# Nanobody replacements against a bacterial BrnT family toxin

The target was a bacterial BrnT family toxin.

Target sequence: MRFIWDENKRQSNLDKHGFDFVDAFQVFEGATLTFEDDRYAYGEQRFITLGLLSGRVVVIAHTEVGDEIRVISMREGTKREQIIFFQSLSN

Starting nanobody, numbered sequentially along its chain: QLQLVESGGGLVQAGGSMRLSCAASGFSSDTAMGWHRQAPGKQRELVAKIDGEDTYYDDSVKGRFTISRDNTKNTVYLQMNSLKVEDTAVYYCAAKFELSSEHLSYWGQGTQVTVSS

Predicted starting complex, target first:
């Protein structure tokens, strides 16, 4: 699985949210919860993945083409997203 | 662990009835749930959705299909009556989320429904 991104978007995301796309692979190595974004029906499918980075719940918007994941944004999860993520891990 | 497991699909004659079940392990009982279907060569389409007391049905199935849920079993049902050959499709259960103004779906594996004439 390979990770790609727009470099300008990586810089702006790091400046705005404090998360670097280079760390996305660590999130996908752990427990994740992935949704499909219903707004992107006929073009390139877009996904929202919740996971952990350094003990923080993060939310990654991404697309997939073949075995590549294109990272679009990376931010901290809201309280509600954190609750949903941790509920997904419980029995 | 979150899991959606559909069951109840199979072969049925036109005019017949069938009930699909979706066991929603790990989802809260107030999670909005939906049934979608995808016929060969067509796009996946919403068939029915249940969110609390509110229900929605596509016009093509109104009066024939009923979505319901049993919160004690965390299971959502689709009762399909007066089935038509055009209802032939893979039926998917989905959990529906609205997070940060985004409408998101978590999908089950699907169950085949085949309606024969």
């Amino acid at each position: 699985m390979r990770f790609i991104w727009d470099e300008n978007k990586r810089q702006s995301n790091l400046d705005k949210h404090g998360f670097d796309f280079v760390d996305a692979f660590q999130v996908f190595e752990g427990a994740t919860l992935t949704f499909e974004d219903d707004r992107y029906a006929y073009g390139e499918q877009r996904f929202i993945t919740l996971g952990l980075l350094s003990g923080r719940v993060v939310v990654i918007a991404h697309t997939e083409v073949g075995d590549e994941i294109r990272v679009i944004s990376m931010r901290e999860g809201t309280k509600r997203e954190q609750i949903i993520f941790f509920q997904s891990l419980s029995n | 662990q979150l899991q959606l497991v559909e069951s109840g699909g199979g072969l049925v004659q036109a005019g017949g009835s069938m009930r699909l079940s979706c066991a929603a392990s790990g989802f809260s009982s107030d999670t909005a749930m939906g049934w979608h279907r995808q016929a060969p060569g067509k796009q996946r389409e919403l068939v029915a959705k249940i969110d609390g007391e509110d229900t929605y049905y596509d016009d093509s199935v109104k009066g024939r299909f009923t979505i319901s849920r049993d919160n004690t079993k965390n299971t959502v049902y689709l009762q399909m009556n007066s089935l038509k050959v055009e209802d032939t499709a893979v039926y998917y259960c989905a959990a529906k989320f609205e997070l940060s103004s985004e409408h998101l779906s978590y999908w089950g594996q699907g169950t085949q429904v085949t309606v024969s004439s």

All structures and outcomes described here were predicted by a model, and none was measured experimentally.

## Lys96Arg, Ser100Asp and His103Tyr

This mutant came out far behind the parent sequence, initially the starting nanobody, and could not be placed confidently. Binder Lys96 had formed a salt bridge with target Asp38, and His103 a backbone hydrogen bond. Ser100 had hydrogen-bonded to target Arg75 and Glu81, the latter of which may have repelled aspartate.

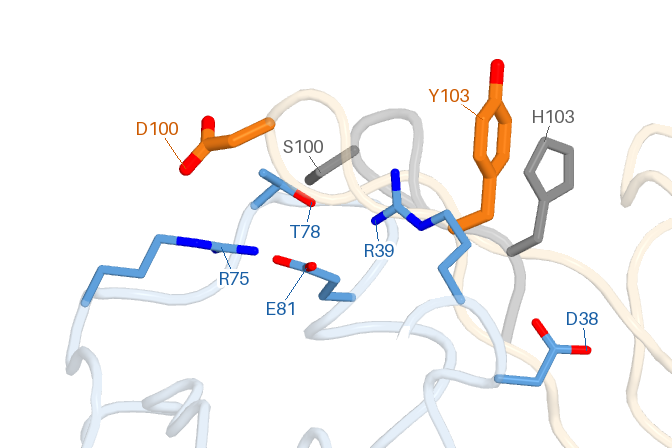
His103Tyr and Ser100Asp are shown with old side chains gray, new ones orange, and target residues, including Asp38, Arg75 and Glu81, blue. These views use one predicted model apiece and draw its polar contacts as dashes; the description keeps to bonds found in a majority of the models.

## Phe97Tyr, Leu99Phe and Leu104Ala

The prediction put this combination far behind, with no reliable pose. The original binder residues had covered a largely hydrophobic target patch including Phe35, Ile48 and Ile84. Alanine may have left a gap, but its effect was not isolated.

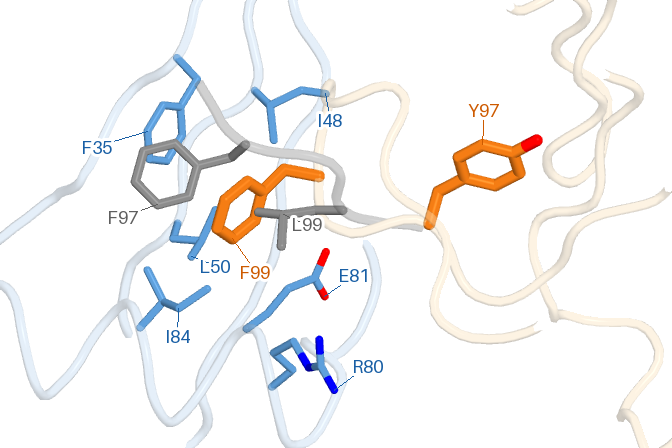
Leu99Phe and Phe97Tyr appear with target Phe35, Ile48 and Ile84.

## Glu98Trp

Glu98Trp came out behind. The binder's glutamate had only grazed target Arg80, and the mutant's placement was uncertain, so the contacts did not explain the result.

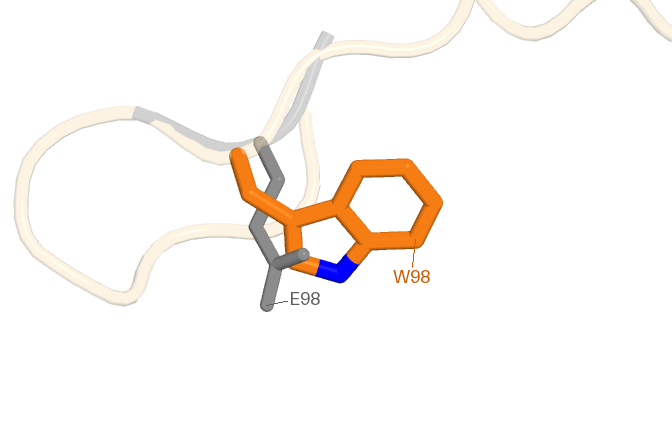
Glu98Trp is shown with no target residue close enough to draw.

## Lys96His and Ser100Tyr

These replacements fell far behind and gave no dependable complex. Shorter, mostly neutral histidine probably could not keep the salt bridge to target Asp38, while tyrosine may have crowded serine's hydrogen-bond partners, target Arg75 and Glu81.

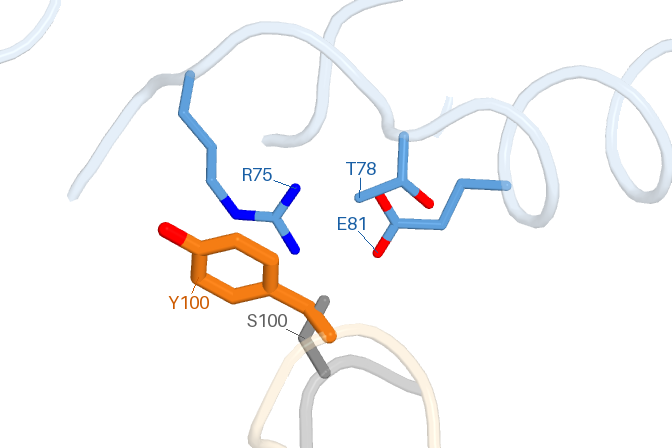
Ser100Tyr appears with target Arg75, Thr78 and Glu81.

## Ser105Phe

Ser105Phe alone left the mutant far behind. Binder Ser105 had paired backbones with target Glu36 and hydrogen-bonded to Asp38. No trustworthy pose emerged, but a bulky nonpolar ring plausibly suited this acidic edge poorly.

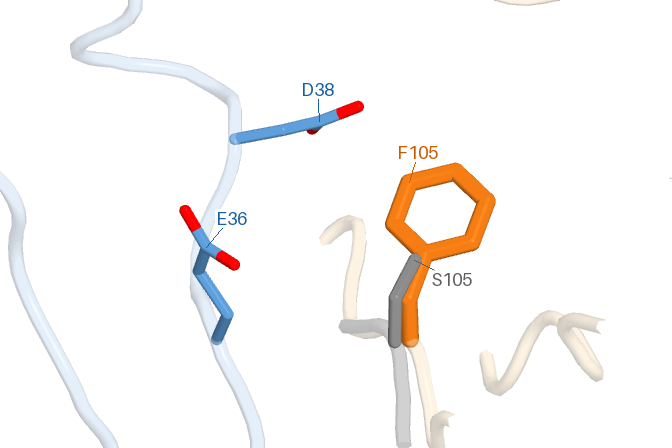
Ser105Phe is shown with target Glu36 and Asp38.

## Phe97Asp and Ser105Tyr

This pair came out far behind, its position unresolved. Aspartate put a charge where binder Phe97 had rested against target Phe35 and Ile84, and tyrosine added bulk beside target Asp38. Either could have been costly.

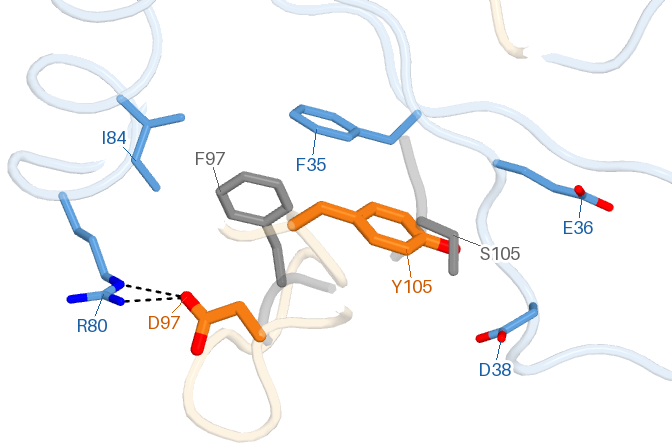
Phe97Asp and Ser105Tyr appear with target Phe35, Glu36, Asp38 and Ile84.

## Leu99Ile

Leu99Ile finished behind the parent sequence. Binder Leu99 had lain against target helix residues Arg80, Glu81 and Ile84. Branching nearer the backbone may have fitted less well, though the mutant was too uncertainly placed to tell.

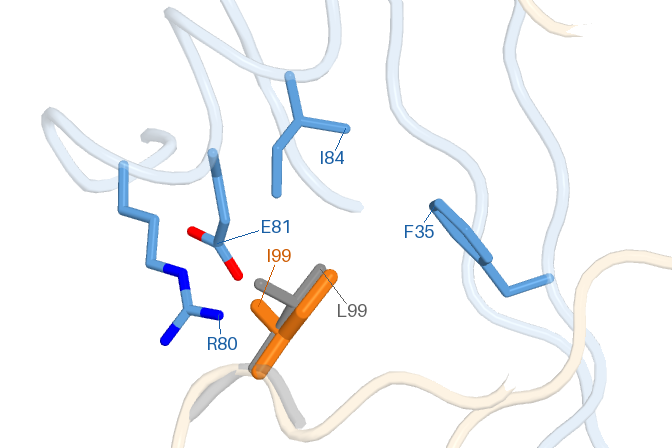
Leu99Ile is shown with target Phe35, Arg80, Glu81 and Ile84.

## Leu99Arg, Leu104Phe and Ser105Asn

The triple mutant landed far behind, without a settled pose. Arginine may have been repelled by target Arg80, phenylalanine may have crowded target Phe35 and Ile48, and asparagine may have disturbed the hydrogen bond to target Asp38.

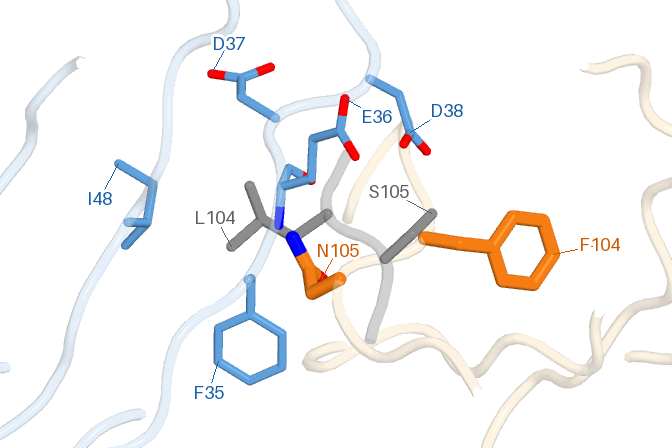
Leu104Phe and Ser105Asn are laid onto the earlier design's pose beside target Phe35, Glu36, Asp38 and Ile48.

## Glu98Asp and Ser105Asn

These replacements came out behind, and their contacts could not be assigned confidently. Binder Glu98 had hardly met the target, so asparagine's fit beside target Asp38 was a possible cause, although position 98 had also proved sensitive on its own.

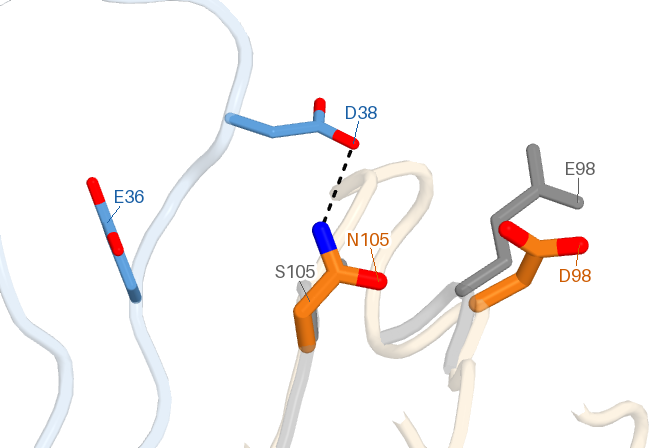
Ser105Asn and Glu98Asp appear with target Glu36 and Asp38.

## Phe97Thr

The prediction placed Phe97Thr behind, with no reliable arrangement. Threonine was probably too small and polar to substitute for a ring spanning target Phe35 and Ile84.

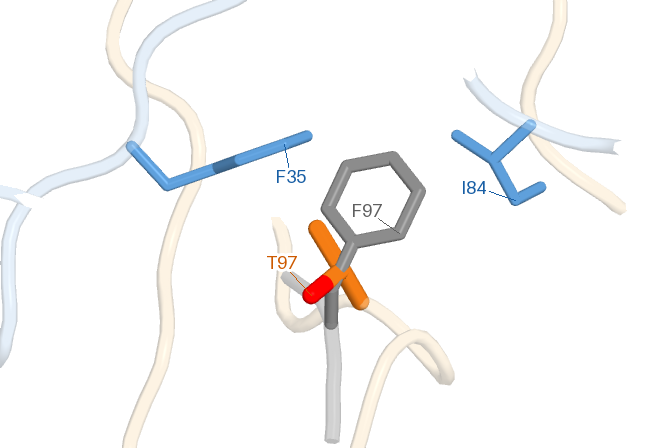
Phe97Thr is shown with target Phe35 and Ile84.

## Leu104Val and Tyr106Phe

This mutant came out ahead and became the parent sequence. Binder Val104 touched target Phe35 and Glu36, where leucine had touched Phe35, Asp37 and Ile48. Binder Phe106 kept tyrosine's packing against target Leu33 and Phe35.

Elsewhere, binder His103 gained packing against target Asp38, while Lys96 lost its salt bridge and Leu99 left target Arg80 and Ile84. Valine favors extended backbones, which may have suited a segment paired with a target strand.

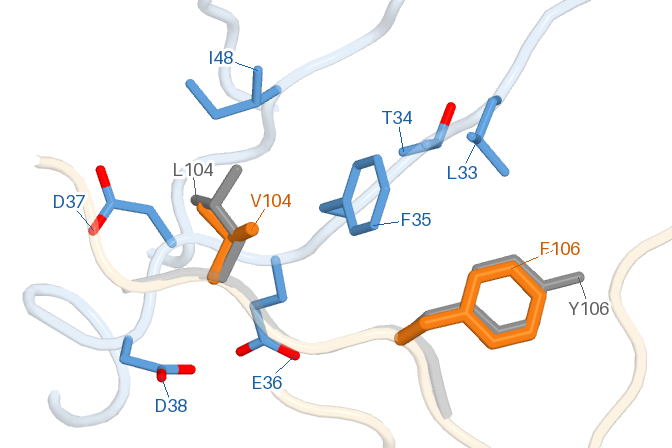
Leu104Val and Tyr106Phe appear with target Leu33, Phe35, Glu36 and Ile48.

## Phe97Tyr, Ser100Gln and His103Ser

Together these replacements moved ahead, and all were carried forward. Binder Tyr97 kept target Phe35 and restored contact with Ile84. Gln100 hydrogen-bonded to target Arg75, as serine had, added packing against Arg75 and Thr78, and made a backbone-mediated hydrogen bond with Glu81. Ser103 preserved histidine's contacts with target Asp38.

Binder Glu102 switched its salt bridge from target Arg39 to Arg75, leaving the like-charged Asp37 but approaching Glu81, and binder Val104 reached target Ile48. No single replacement could be credited.

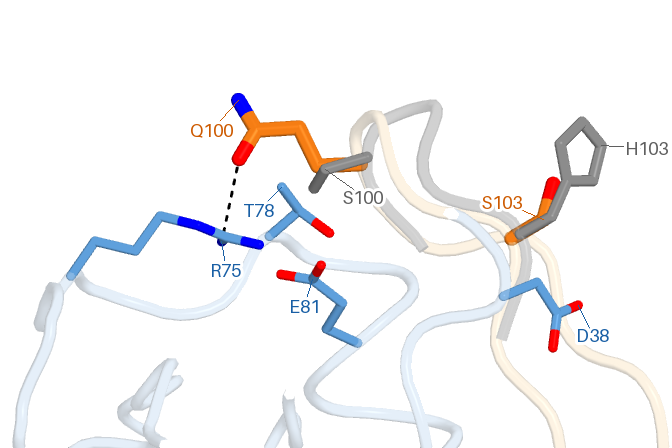
Ser100Gln and His103Ser appear with target Asp38, Arg75, Thr78 and Glu81.

## Val104Gly

Val104Gly dropped far behind the new parent sequence and lacked a convincing pose. Glycine removed the side chain that had met target Phe35, Glu36 and Ile48, and probably loosened the paired backbone.

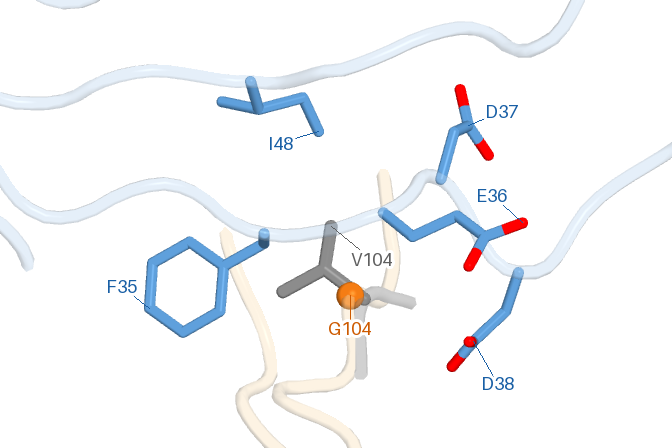
Val104Gly is shown with target Phe35, Glu36 and Ile48.

## Val104Leu

Restoring leucine put the mutant behind. It retained target Phe35 and Ile48 and exchanged Glu36 for Asp37. Binder Leu99 regained target Arg80 and Ile84, but Gln100 lost its hydrogen bonds with target Arg75 and Glu81, suggesting that the longer side chain shifted the loop.

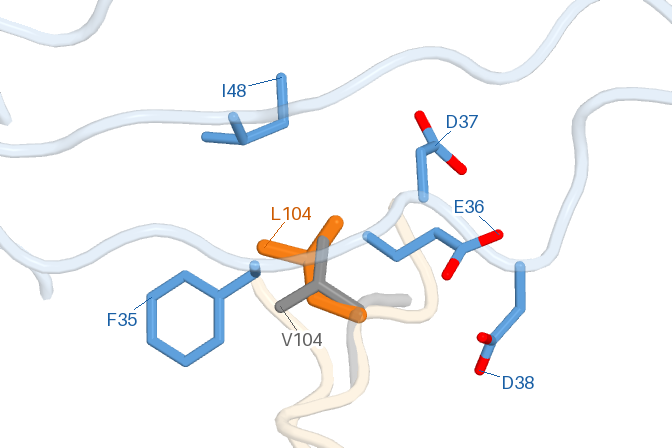
Val104Leu appears with target Phe35, Asp37 and Ile48.

## Gln100Ser and Val104Ala

This pair came out far behind. Binder Ser100 hydrogen-bonded to target Arg75 and Glu81 but lacked glutamine's packing. Ala104 kept target Phe35 and gained a backbone hydrogen bond with Asp38, yet lost Glu36 and Ile48. Binder Glu102 returned from target Arg75 to Arg39. The smaller side chains may have underfilled the interface.

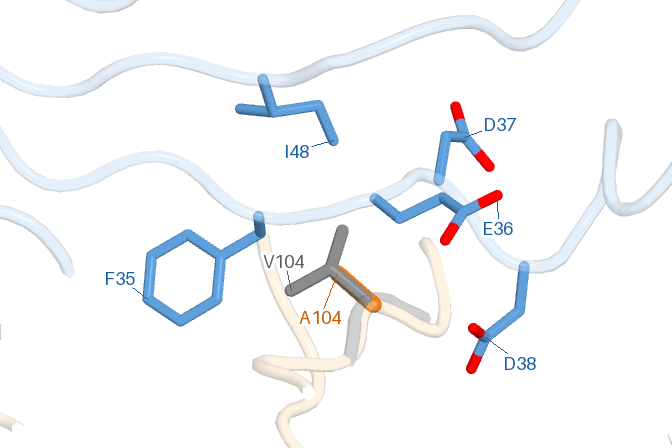
Val104Ala is shown with target Phe35, Asp38 and Ile48.

## Ser103Gly, Val104Leu and Ser105Lys

The prediction left this mutant far behind, with its placement in doubt. The replaced binder segment had paired with the backbone of target Glu36 and Asp38. Glycine's flexibility and the loss of Ser105's hydroxyl may have compounded the cost of leucine.

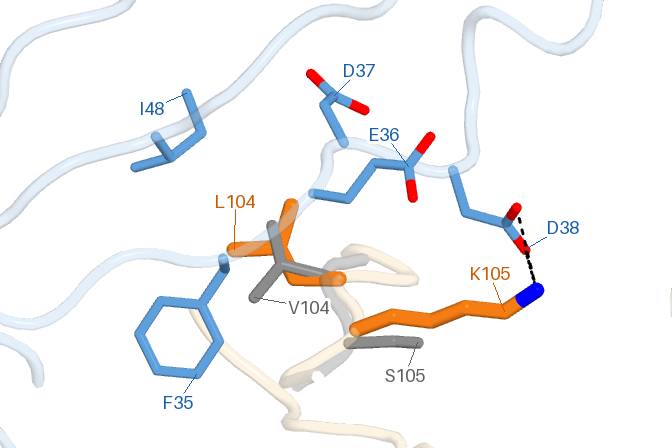
Val104Leu and Ser105Lys appear with target Phe35, Glu36, Asp38 and Ile48.

## Phe106Tyr

Phe106Tyr came out ahead and was kept in the parent sequence. Both rings lay against target Leu33 and Phe35, so the contacts did not explain the gain. With the Val104Leu result, this suggested that valine had driven the earlier Leu104Val and Tyr106Phe improvement.

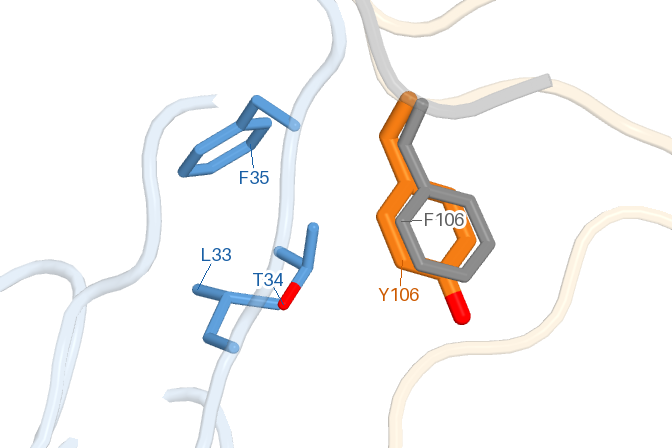
Phe106Tyr is shown with target Leu33, Thr34 and Phe35.

## Tyr97Trp and Leu99Phe

These replacements ended far behind. Binder Trp97 retained target Phe35 and Ile84, while Phe99 kept Glu81 and exchanged Ile48 for that same pair. Binder Trp107 gained a hydrogen bond to target Glu36, but Gln100 lost its packing and its bond with target Glu81. Larger rings sharing one patch may have displaced the loop.

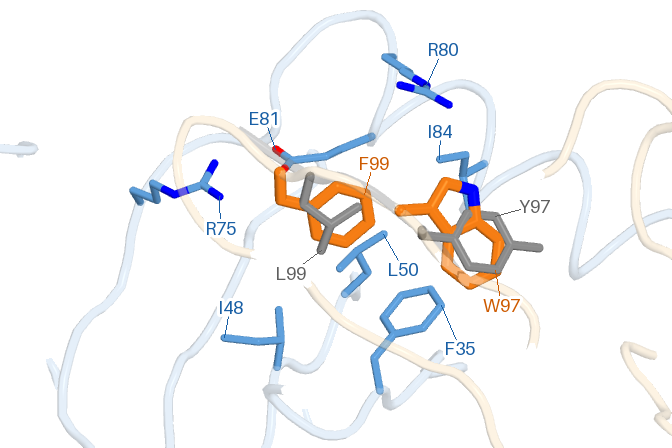
Leu99Phe and Tyr97Trp appear with target Phe35, Ile48, Glu81 and Ile84.

## Final sequence and target preferences

The best design carried Phe97Tyr, Ser100Gln, His103Ser and Leu104Val, with Tyr106 restored. It came out far ahead of the starting nanobody, and its interface was predicted with moderate confidence.

Final sequence: QLQLVESGGGLVQAGGSMRLSCAASGFSSDTAMGWHRQAPGKQRELVAKIDGEDTYYDDSVKGRFTISRDNTKNTVYLQMNSLKVEDTAVYYCAAKYELQSESVSYWGQGTQVTVSS

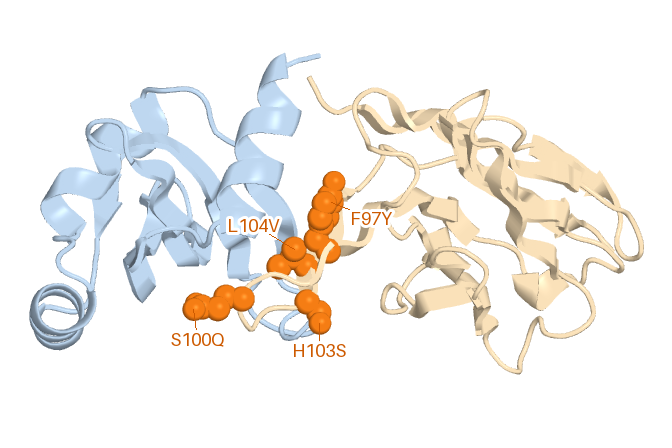
The whole final complex is shown with the target pale blue, the binder pale orange and side chains differing from the start as orange spheres.

The binder's CDR3 loop carried most of the interface. Around target Phe35, the predictions favored closely sized aromatic and aliphatic side chains: binder Tyr97, Leu99, Val104 and Tyr106. Along target Glu36 and Asp38, they favored backbone pairing through the small polar Ser103 and Ser105, with Lys96 supplying a salt bridge. At target Arg75, they favored binder Gln100 alongside acidic Glu102. Tyr97, Gln100 and Ser103 were supported only as a group.

The predictions argued against threonine at binder position 97, tryptophan at 98, isoleucine at 99, glycine or leucine at 104, phenylalanine at 105, and enlarging 97 and 99 together.